Q: The target is the tRNA threonylcarbamoyladenosine biosynthesis protein TsaE from Bacillota: MHREELFSGFAAETQSEEETTALGRALAGCLKKGDRLLLYGEPGAGKTALTRGICQGLGYDDYVTSPTFAIVNQYPARIPVYHFDLYRISPEDLYDIGVEEYLGGDGICIVEWPDGAEDILGEPSIRIGIEKAGECLRRVSILGGKGEGR

The starting minibinder is: RESLEEIVRELREKAEAAEQEARERENSSDAADAEFRIRQFELLAEELLEAKSEAFRKTFLKLLEVVANQ

Computed backbone of the complex, before any changes:
Amino acid sequence: MHREELFSGFAAETQSEEETTALGRALAGCLKKGDRLLLYGEPGAGKTALTRGICQGLGYDDYVTSPTFAIVNQYPARIPVYHFDLYRISPEDLYDIGVEEYLGGDGICIVEWPDGAEDILGEPSIRIGIEKAGECLRRVSILGGKGEGR
Amino acid sequence: RESLEEIVRELREKAEAAEQEARERENSSDAADAEFRIRQFELLAEELLEAKSEAFRKTFLKLLEVVANQ
């Protein structure tokens, strides 16, 4: 399987937060500098657990939590990770923090709650949806992000 | 089990060959990226072999194939 096939459509099920984190570690191996990931899902679906796994797979073993007041956290992994939580943020606030410098930078951007900001964020490498499919069961789907045309 | 370990072995050889080619063509920065990718492959291979769920193991194998082909 090649990265292009993965990013055009992929679905996995996880049976615990630990498995969702492990999926993130595996996904990290498929990522490159400049990638932008948009994460969709309800509260508690596992977006931060997946982000934590991605950071772990890039060599960052410290705390990963959704940014509360900073809007963006930076994790100094092998490839820098810029972690955004836009749940409480207006599009104008994104410009105020200089989001374009992060998006055009040398790292990987992972954006939780991208709804309403997609125009500013631009075309991502992938969109990932996480759905609760049971008490501990989650369905992680890579949605069509930018597979059309290329 | 044993066929899974054989598949991982084949993928490891592919990933190592790609790293070797990168070292021969490029300078140290590309070689460092290749070495990082090999370490990531080994970590994922361990998780694949330790996974309890067959469905999750199949998912990991697909991702490991992508890593090996990068």
């Amino acid at each position: 399987m090649h990265r292009e096939e993965l990013f055009s459509g992929f679905a996995a099920e996880t049976q615990s937060e630990e498995e969702t984190t492990a999926l993130g570690r595996a996904l990290a191996g498929c990522l490159k500098k400049g990638d932008r990931l948009l994460l969709y899902g309800e509260p508690g679906a596992g977006k931060t657990a997946l982000t934590r796994g991605i950071c772990q797979g890039l060599g960052y073993d410290d705390y990963v939590t959704s940014p509360t007041f900073a809007i963006v956290n930076q994790y100094p992994a092998r490839i820098p990770v810029y972690h955004f939580d836009l749940y409480r943020i207006s599009p104008e606030d994104l410009y105020d923090i200089g989001v374009e410098e992060y998006l055009g930078g040398d790292g990987i951007c992972i954006v939780e709650w991208p709804d309403g900001a997609e125009d500013i964020l631009g075309e991502p490498s992938i969109r990932i949806g996480i759905e609760k499919a049971g008490e501990c069961l989650r369905r992680v789907s890579i949605l069509g992000g930018k597979g059309e045309g290329r | 089990r044993e066929s899974l370990e054989e598949i991982v072995r084949e993928l490891r050889e592919k990933a190592e060959a790609a790293e070797q080619e990168a070292r021969e063509r490029e300078n140290s920065s590309d070689a460092a990226d290749a070495e990082f990718r090999i370490r990531q492959f080994e970590l994922l291979a361990e998780e694949l072999l330790e996974a309890k769920s067959e469905a999750f193991r199949k998912t990991f194998l697909k991702l490991l194939e992508v890593v090996a082909n990068q």

A: All structures and effects described here are computed, and none has been confirmed by experiment.

Q: The first candidate carries the binder substitutions Glu47Gln and Val67Ala. Glu47 forms a salt bridge with target Arg25, and Val67 rests on target Gly29. What happens?

A: The pair is predicted to be tolerated, but is not kept. Gln47 hydrogen-bonds to Arg25 and Ala67 still meets Gly29, so the charge pairing seems dispensable.

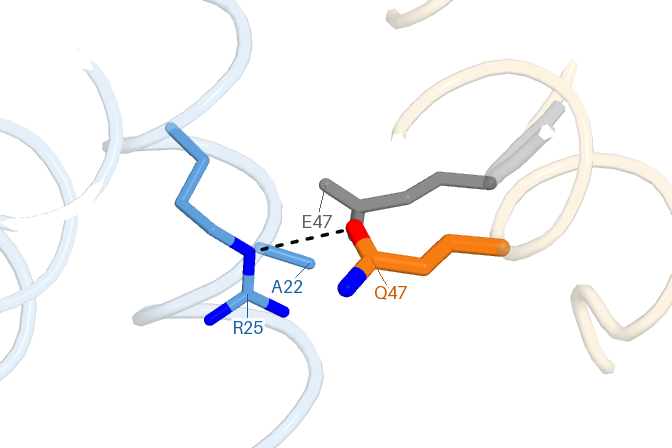
Glu47Gln near Ala22 and Arg25, with the old side chain gray, the new one orange and target residues blue. In every panel, a dashed line is a polar contact in that particular model; only those that persist from model to model count as bonds in the text.

Q: What about Leu63Phe with Glu65Met? Leu63 lies against target Leu6, Phe10 and Ala26, while Glu65 grazes Met1.

A: The predicted effect is neutral, so the starting design stays. Phe63 additionally reaches target Leu23, Leu27 and Cys30, and Met65 packs against Met1. This greasy patch apparently accepts a ring without rewarding it.

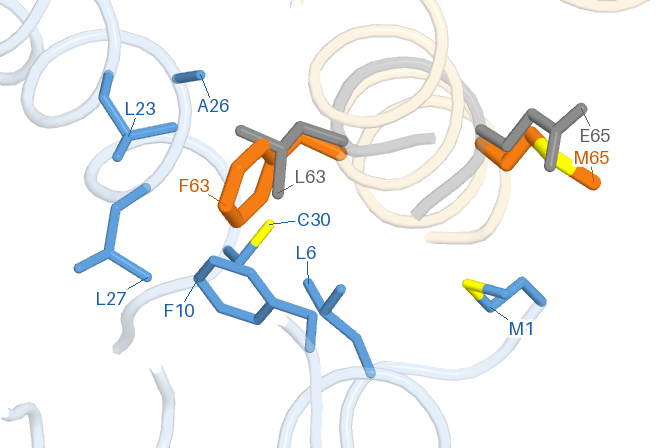
Leu63Phe and Glu65Met with target Met1, Leu6, Phe10 and Leu27.

Q: And Leu44Lys with Phe56Leu? Leu44 covers target Ala26, and Phe56 contacts Thr14, Glu19 and Ala22.

A: These are expected to reduce affinity sharply, and no reliable complex emerges. Lysine may bring positive charge too near target Arg25, or leucine may underfill the ring's space.

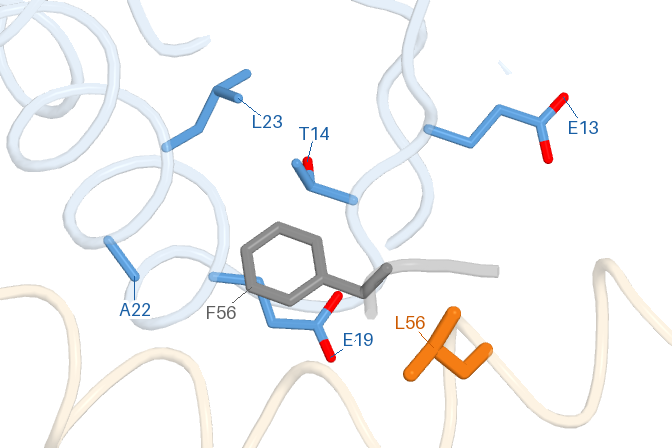
Phe56Leu overlaid on the earlier pose, near target Thr14, Glu19 and Ala22.

Q: Next come Phe36Leu and Leu44Asp. Phe36 leans on target Leu58 and Arg78, and Leu44 on Ala26.

A: The predicted effect is negative, and the binder's placement becomes uncertain. Shrinking one nonpolar contact and charging another probably weakens the second helix's hold.

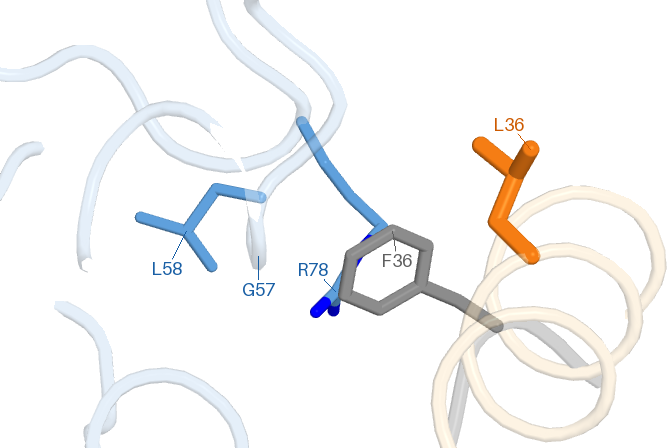
Phe36Leu beside target Gly57, Leu58 and Arg78.

Q: How do Glu47Asp and Leu63Glu fare, replacing the partner of target Arg25 and the leucine on Leu6, Phe10 and Ala26?

A: They are predicted to be severely damaging, with no dependable binding arrangement. Burying a carboxylate among nonpolar residues is costly, making Glu63 the likelier cause.

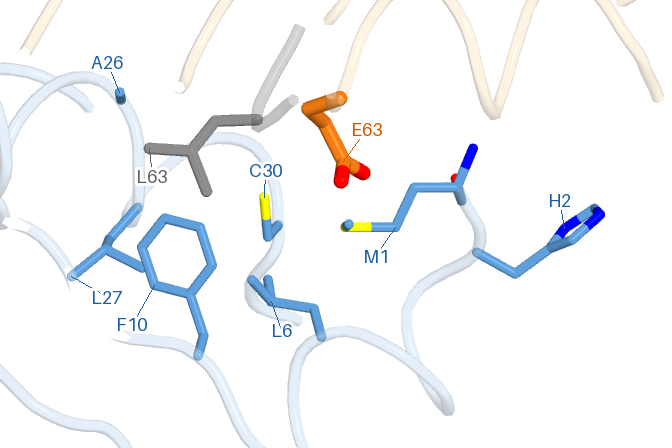
Leu63Glu overlaid on the earlier pose, near target Leu6, Phe10 and Ala26.

Q: Consider Gln40Tyr, Ala55Ser, Lys58Gln and Leu63Ile. Gln40 hydrogen-bonds to the backbone of target Gly57, Leu63 occupies the same patch, and the other two make no lasting contact.

A: The set is predicted to be advantageous and becomes the best design so far. Tyr40 lies over target Ala26 and Gly29, hydrogen-bonding to Ala26's backbone. Ile63 contacts Ala26 and Leu27, while Ser55 and Gln58 stay free. Such small target residues plausibly let a ring approach their helix closely, though no substitution is isolated.

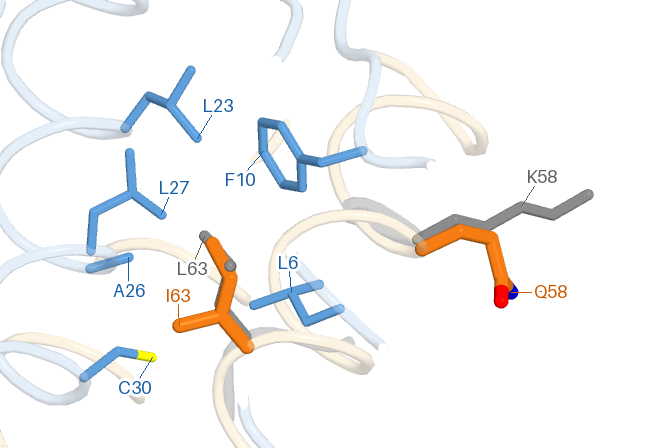
Leu63Ile and Lys58Gln with target Phe10, Ala26 and Leu27.

Q: From there, what of Phe36Arg, Glu47Phe, Phe60Leu and Val67Ile? Phe36 touches target Leu58, Gly59 and Arg78; Glu47, Ala22 and Arg25; Phe60, Ala22 and Ala26; and Val67, Gly29.

A: Together they are expected to reduce affinity. Arg36 sits near the like-charged target Arg78, which loses its salt bridge with binder Asp33. Phe47 keeps only Ala22, Leu60 hardly reaches Ala26, and Ile67 stays on Gly29. Repulsion and thinner packing may both contribute.

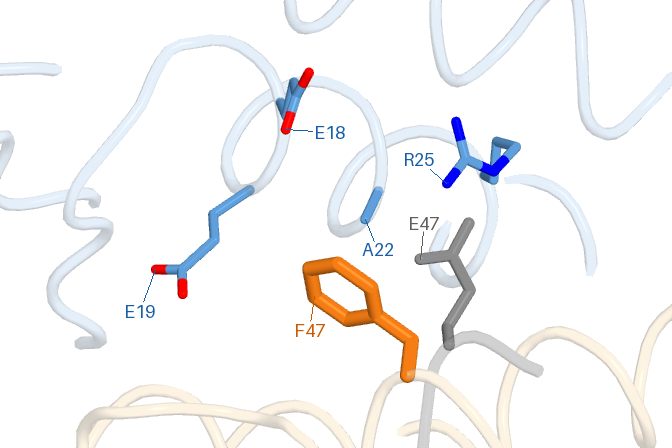
Glu47Phe near target Ala22 and Arg25.

Q: And Phe60Tyr with Ile63Asn? Both original residues meet target Ala26, with Phe60 also on Ala22 and Ile63 on Leu27.

A: The predicted effect is strongly negative, leaving no trustworthy pose. Both add polar groups to a nonpolar surface, where they probably lack hydrogen-bond partners.

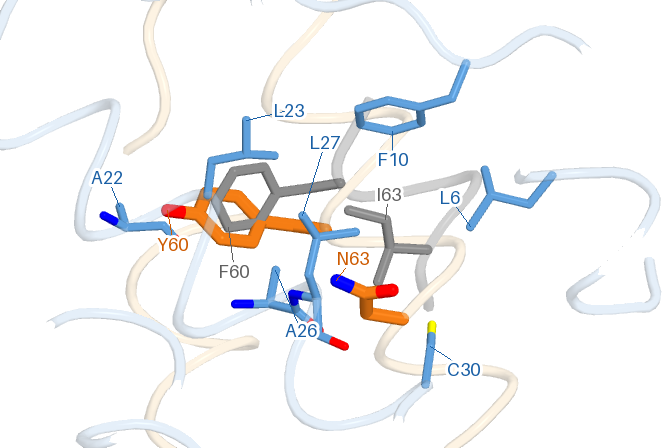
Ile63Asn and Phe60Tyr overlaid on the earlier pose, near target Ala22, Ala26 and Leu27.

Q: Take Ser29Trp, Asp33Glu, Phe56Arg and Gln70Val. Ser29 has no steady partner, Asp33 pairs with target Arg78, Phe56 contacts Thr14 and Glu19, and Gln70 hydrogen-bonds to Gly29's backbone.

A: This candidate is predicted to be highly damaging, and its docking is unresolved. Losing the Phe56 ring again is a plausible cause, but any of the four could matter.

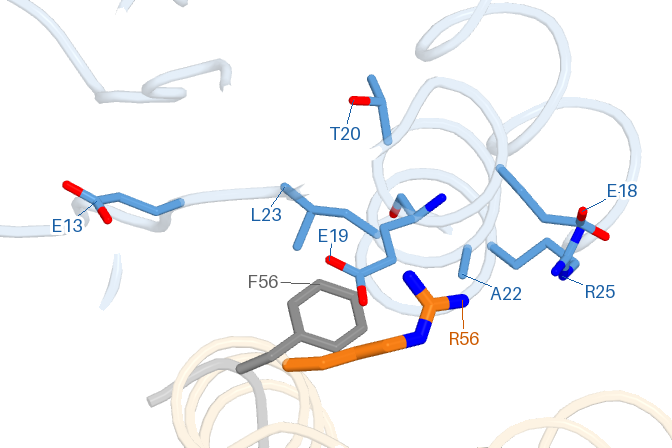
Phe56Arg overlaid on the earlier pose, near target Glu19, Ala22 and Leu23.

Q: What do Ala51Pro and Thr59Leu do? Ala51 is in a loop, without steady target contact, and Thr59 sits on target Phe10 and Ala12.

A: They are expected to enhance affinity greatly, giving a new best design so far. Leu59 keeps both contacts and adds target Leu23, while Pro51 brushes Glu19. Binder Ser53 and Ser55 now hydrogen-bond to the backbone of target Glu13. Leucine likely fills the nonpolar space better, and proline may steady the loop.

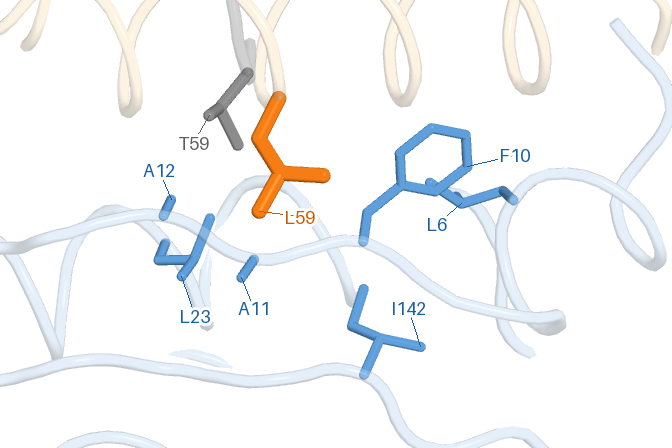
Thr59Leu among target Phe10, Ala12 and Leu23.

Q: Then Leu44Gln and Glu65Trp, where Leu44 covers target Ala26 and Glu65 skims Met1?

A: Affinity is expected to fall. The new residues make much the same contacts, but binder Phe56 loses target Leu23 and Ser55 loses Ala12. A polar amide may be a poorer cover for Ala26.

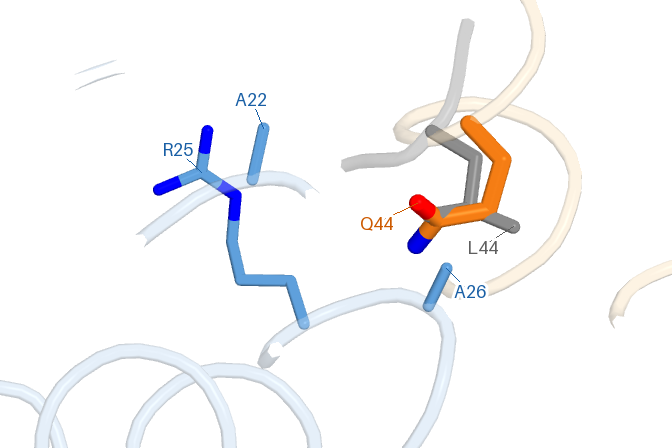
Leu44Gln near target Arg25 and Ala26.

Q: How about Lys52Gly and Lys62Ala? Lys52 rests against target Glu19, and Lys62 against Met1 and Phe10.

A: The predicted effect is positive, making this the best design so far. Gly52's backbone hydrogen-bonds to target Gln15 and Glu19, and Ala62 retains both contacts. Binder Glu47 trades its salt bridge for packing on Arg25. Glycine's flexibility may let the loop settle closer, though Ala62 could share the credit.

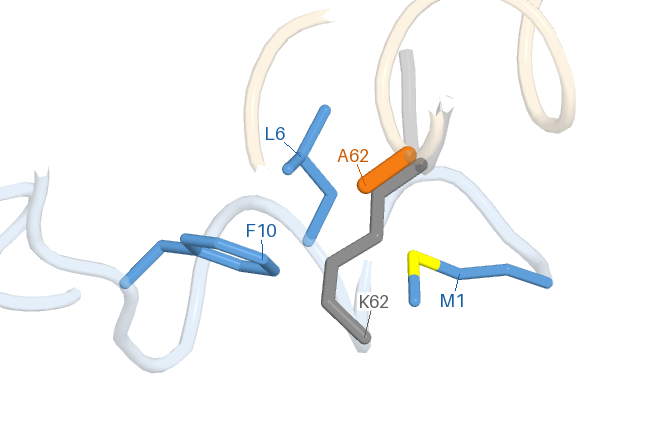
Lys62Ala near target Met1 and Phe10.

Q: What follows from Leu43Met and Glu46Met? Leu43 contacts target Arg25 and Gln56, while Glu46 has no regular partner.

A: A large drop in affinity is predicted, without a credible complex. Flexible methionine might fit less snugly than branched leucine.

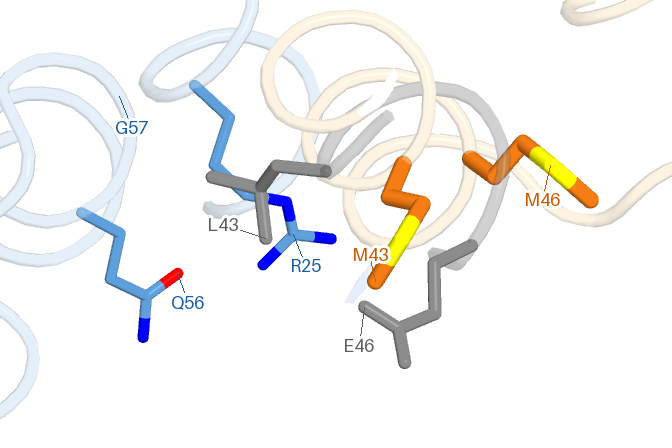
Leu43Met and Glu46Met overlaid on the earlier pose, near target Arg25 and Gln56.

Q: And Ala32Glu with Leu44Thr? Ala32 only just reaches target Arg78, and Leu44 now spans Arg25 and Ala26.

A: The pair is predicted to be very damaging. Glu32 finds no stable partner, Thr44 holds only Ala26, and binder Gly52 loses its bond to target Gln15. Threonine is probably too short and polar here.

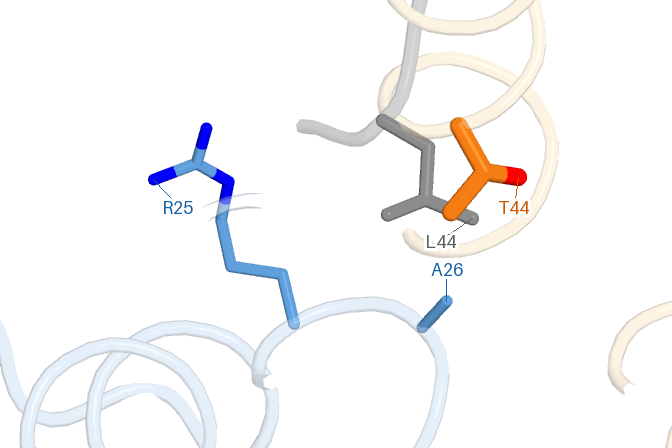
Leu44Thr beside target Arg25 and Ala26.

Q: Suppose Leu43Met, at the contact with target Arg25 and Gln56, comes with Glu19Leu, at a binder position lacking steady target contact?

A: The predicted effect is strongly negative. Met43 keeps both partners and Leu19 gains none, yet binder Gly52 loses both hydrogen bonds. Two poor candidates share Met43, which casts suspicion on it, though its own contacts offer no explanation.

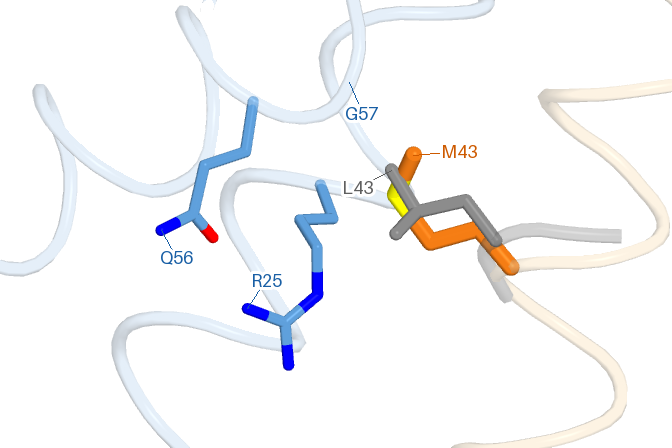
Leu43Met with target Arg25, Gln56 and Gly57.

Q: What about Glu24Ala and Val67Ile? Glu24 makes no lasting contact, and Val67 lies on target Gly29.

A: They are expected to reduce affinity. Ala24 stays free and Ile67 remains on Gly29, but binder Tyr40 loses its packing on target Ala26. The extra bulk may nudge the helices, although the cause is unclear.

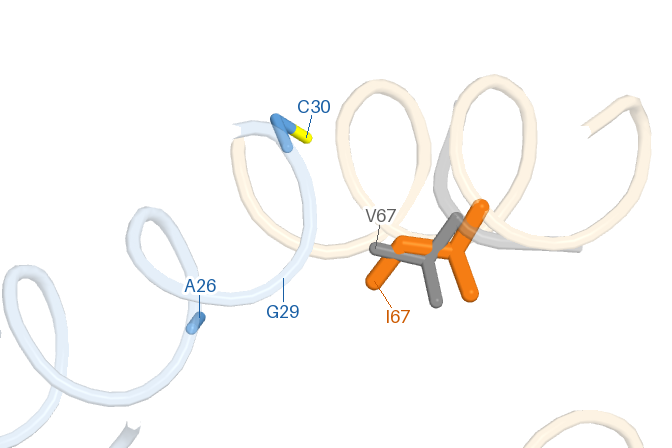
Val67Ile near target Ala26, Gly29 and Cys30.

Q: And Phe36Trp, Leu49Asp, Leu59Tyr and Val67His? Phe36 contacts target Leu58 and Arg78; Leu49, Glu18 and Glu19; Leu59, Phe10, Ala12 and Leu23; and Val67, Gly29.

A: The combination is predicted to be severely damaging, with no well-defined placement. Asp49 would face two acidic residues, and the three larger side chains may crowd their sites.

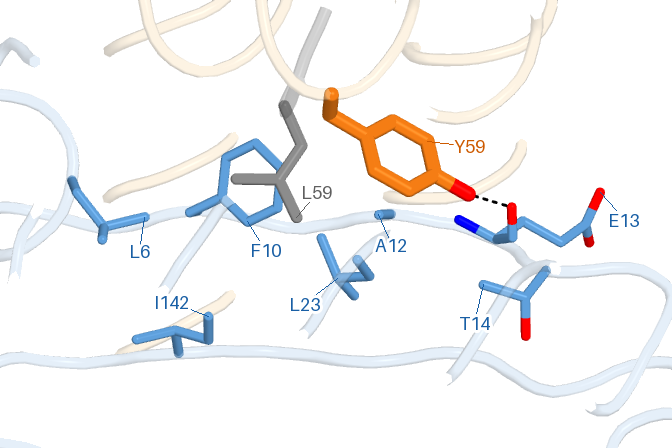
Leu59Tyr among target Phe10, Ala12 and Leu23.

Q: Which design is best overall?

A: The one combining Gln40Tyr, Ala51Pro, Lys52Gly, Ala55Ser, Lys58Gln, Thr59Leu, Lys62Ala and Leu63Ile, whose confidently modelled interface is expected to enhance affinity greatly over the start: RESLEEIVRELREKAEAAEQEARERENSSDAADAEFRIRYFELLAEELLEPGSESFRQLFLAILEVVANQ

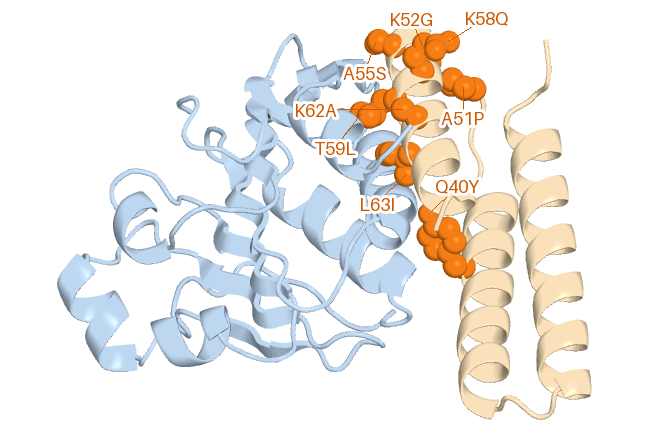
The final complex, target pale blue and binder pale orange, with side chains that differ from the start as orange spheres.

Q: What does this target want from a binder?

A: The predictions favor nonpolar side chains over target Leu6, Phe10, Leu23, Ala26 and Leu27, supplied by binder Phe56, Leu59, Phe60 and Ile63, with compact Val67 on target Gly29. On the second helix, they favor rings at 36 and 40, leucines at 43 and 44, and Asp33 opposite target Arg78. In and just after the loop, they favor Pro51, Gly52, Ser53 and Ser55, which accompany hydrogen bonds to target Glu13, Gln15 and Glu19.

They disfavor polar or charged residues at 44 and 63, losing the ring at 56, methionine at 43, and like charges facing target Arg78, Glu18 or Glu19, while the salt bridge to Arg25 appears optional. Because every candidate changes several residues, each preference remains an inference.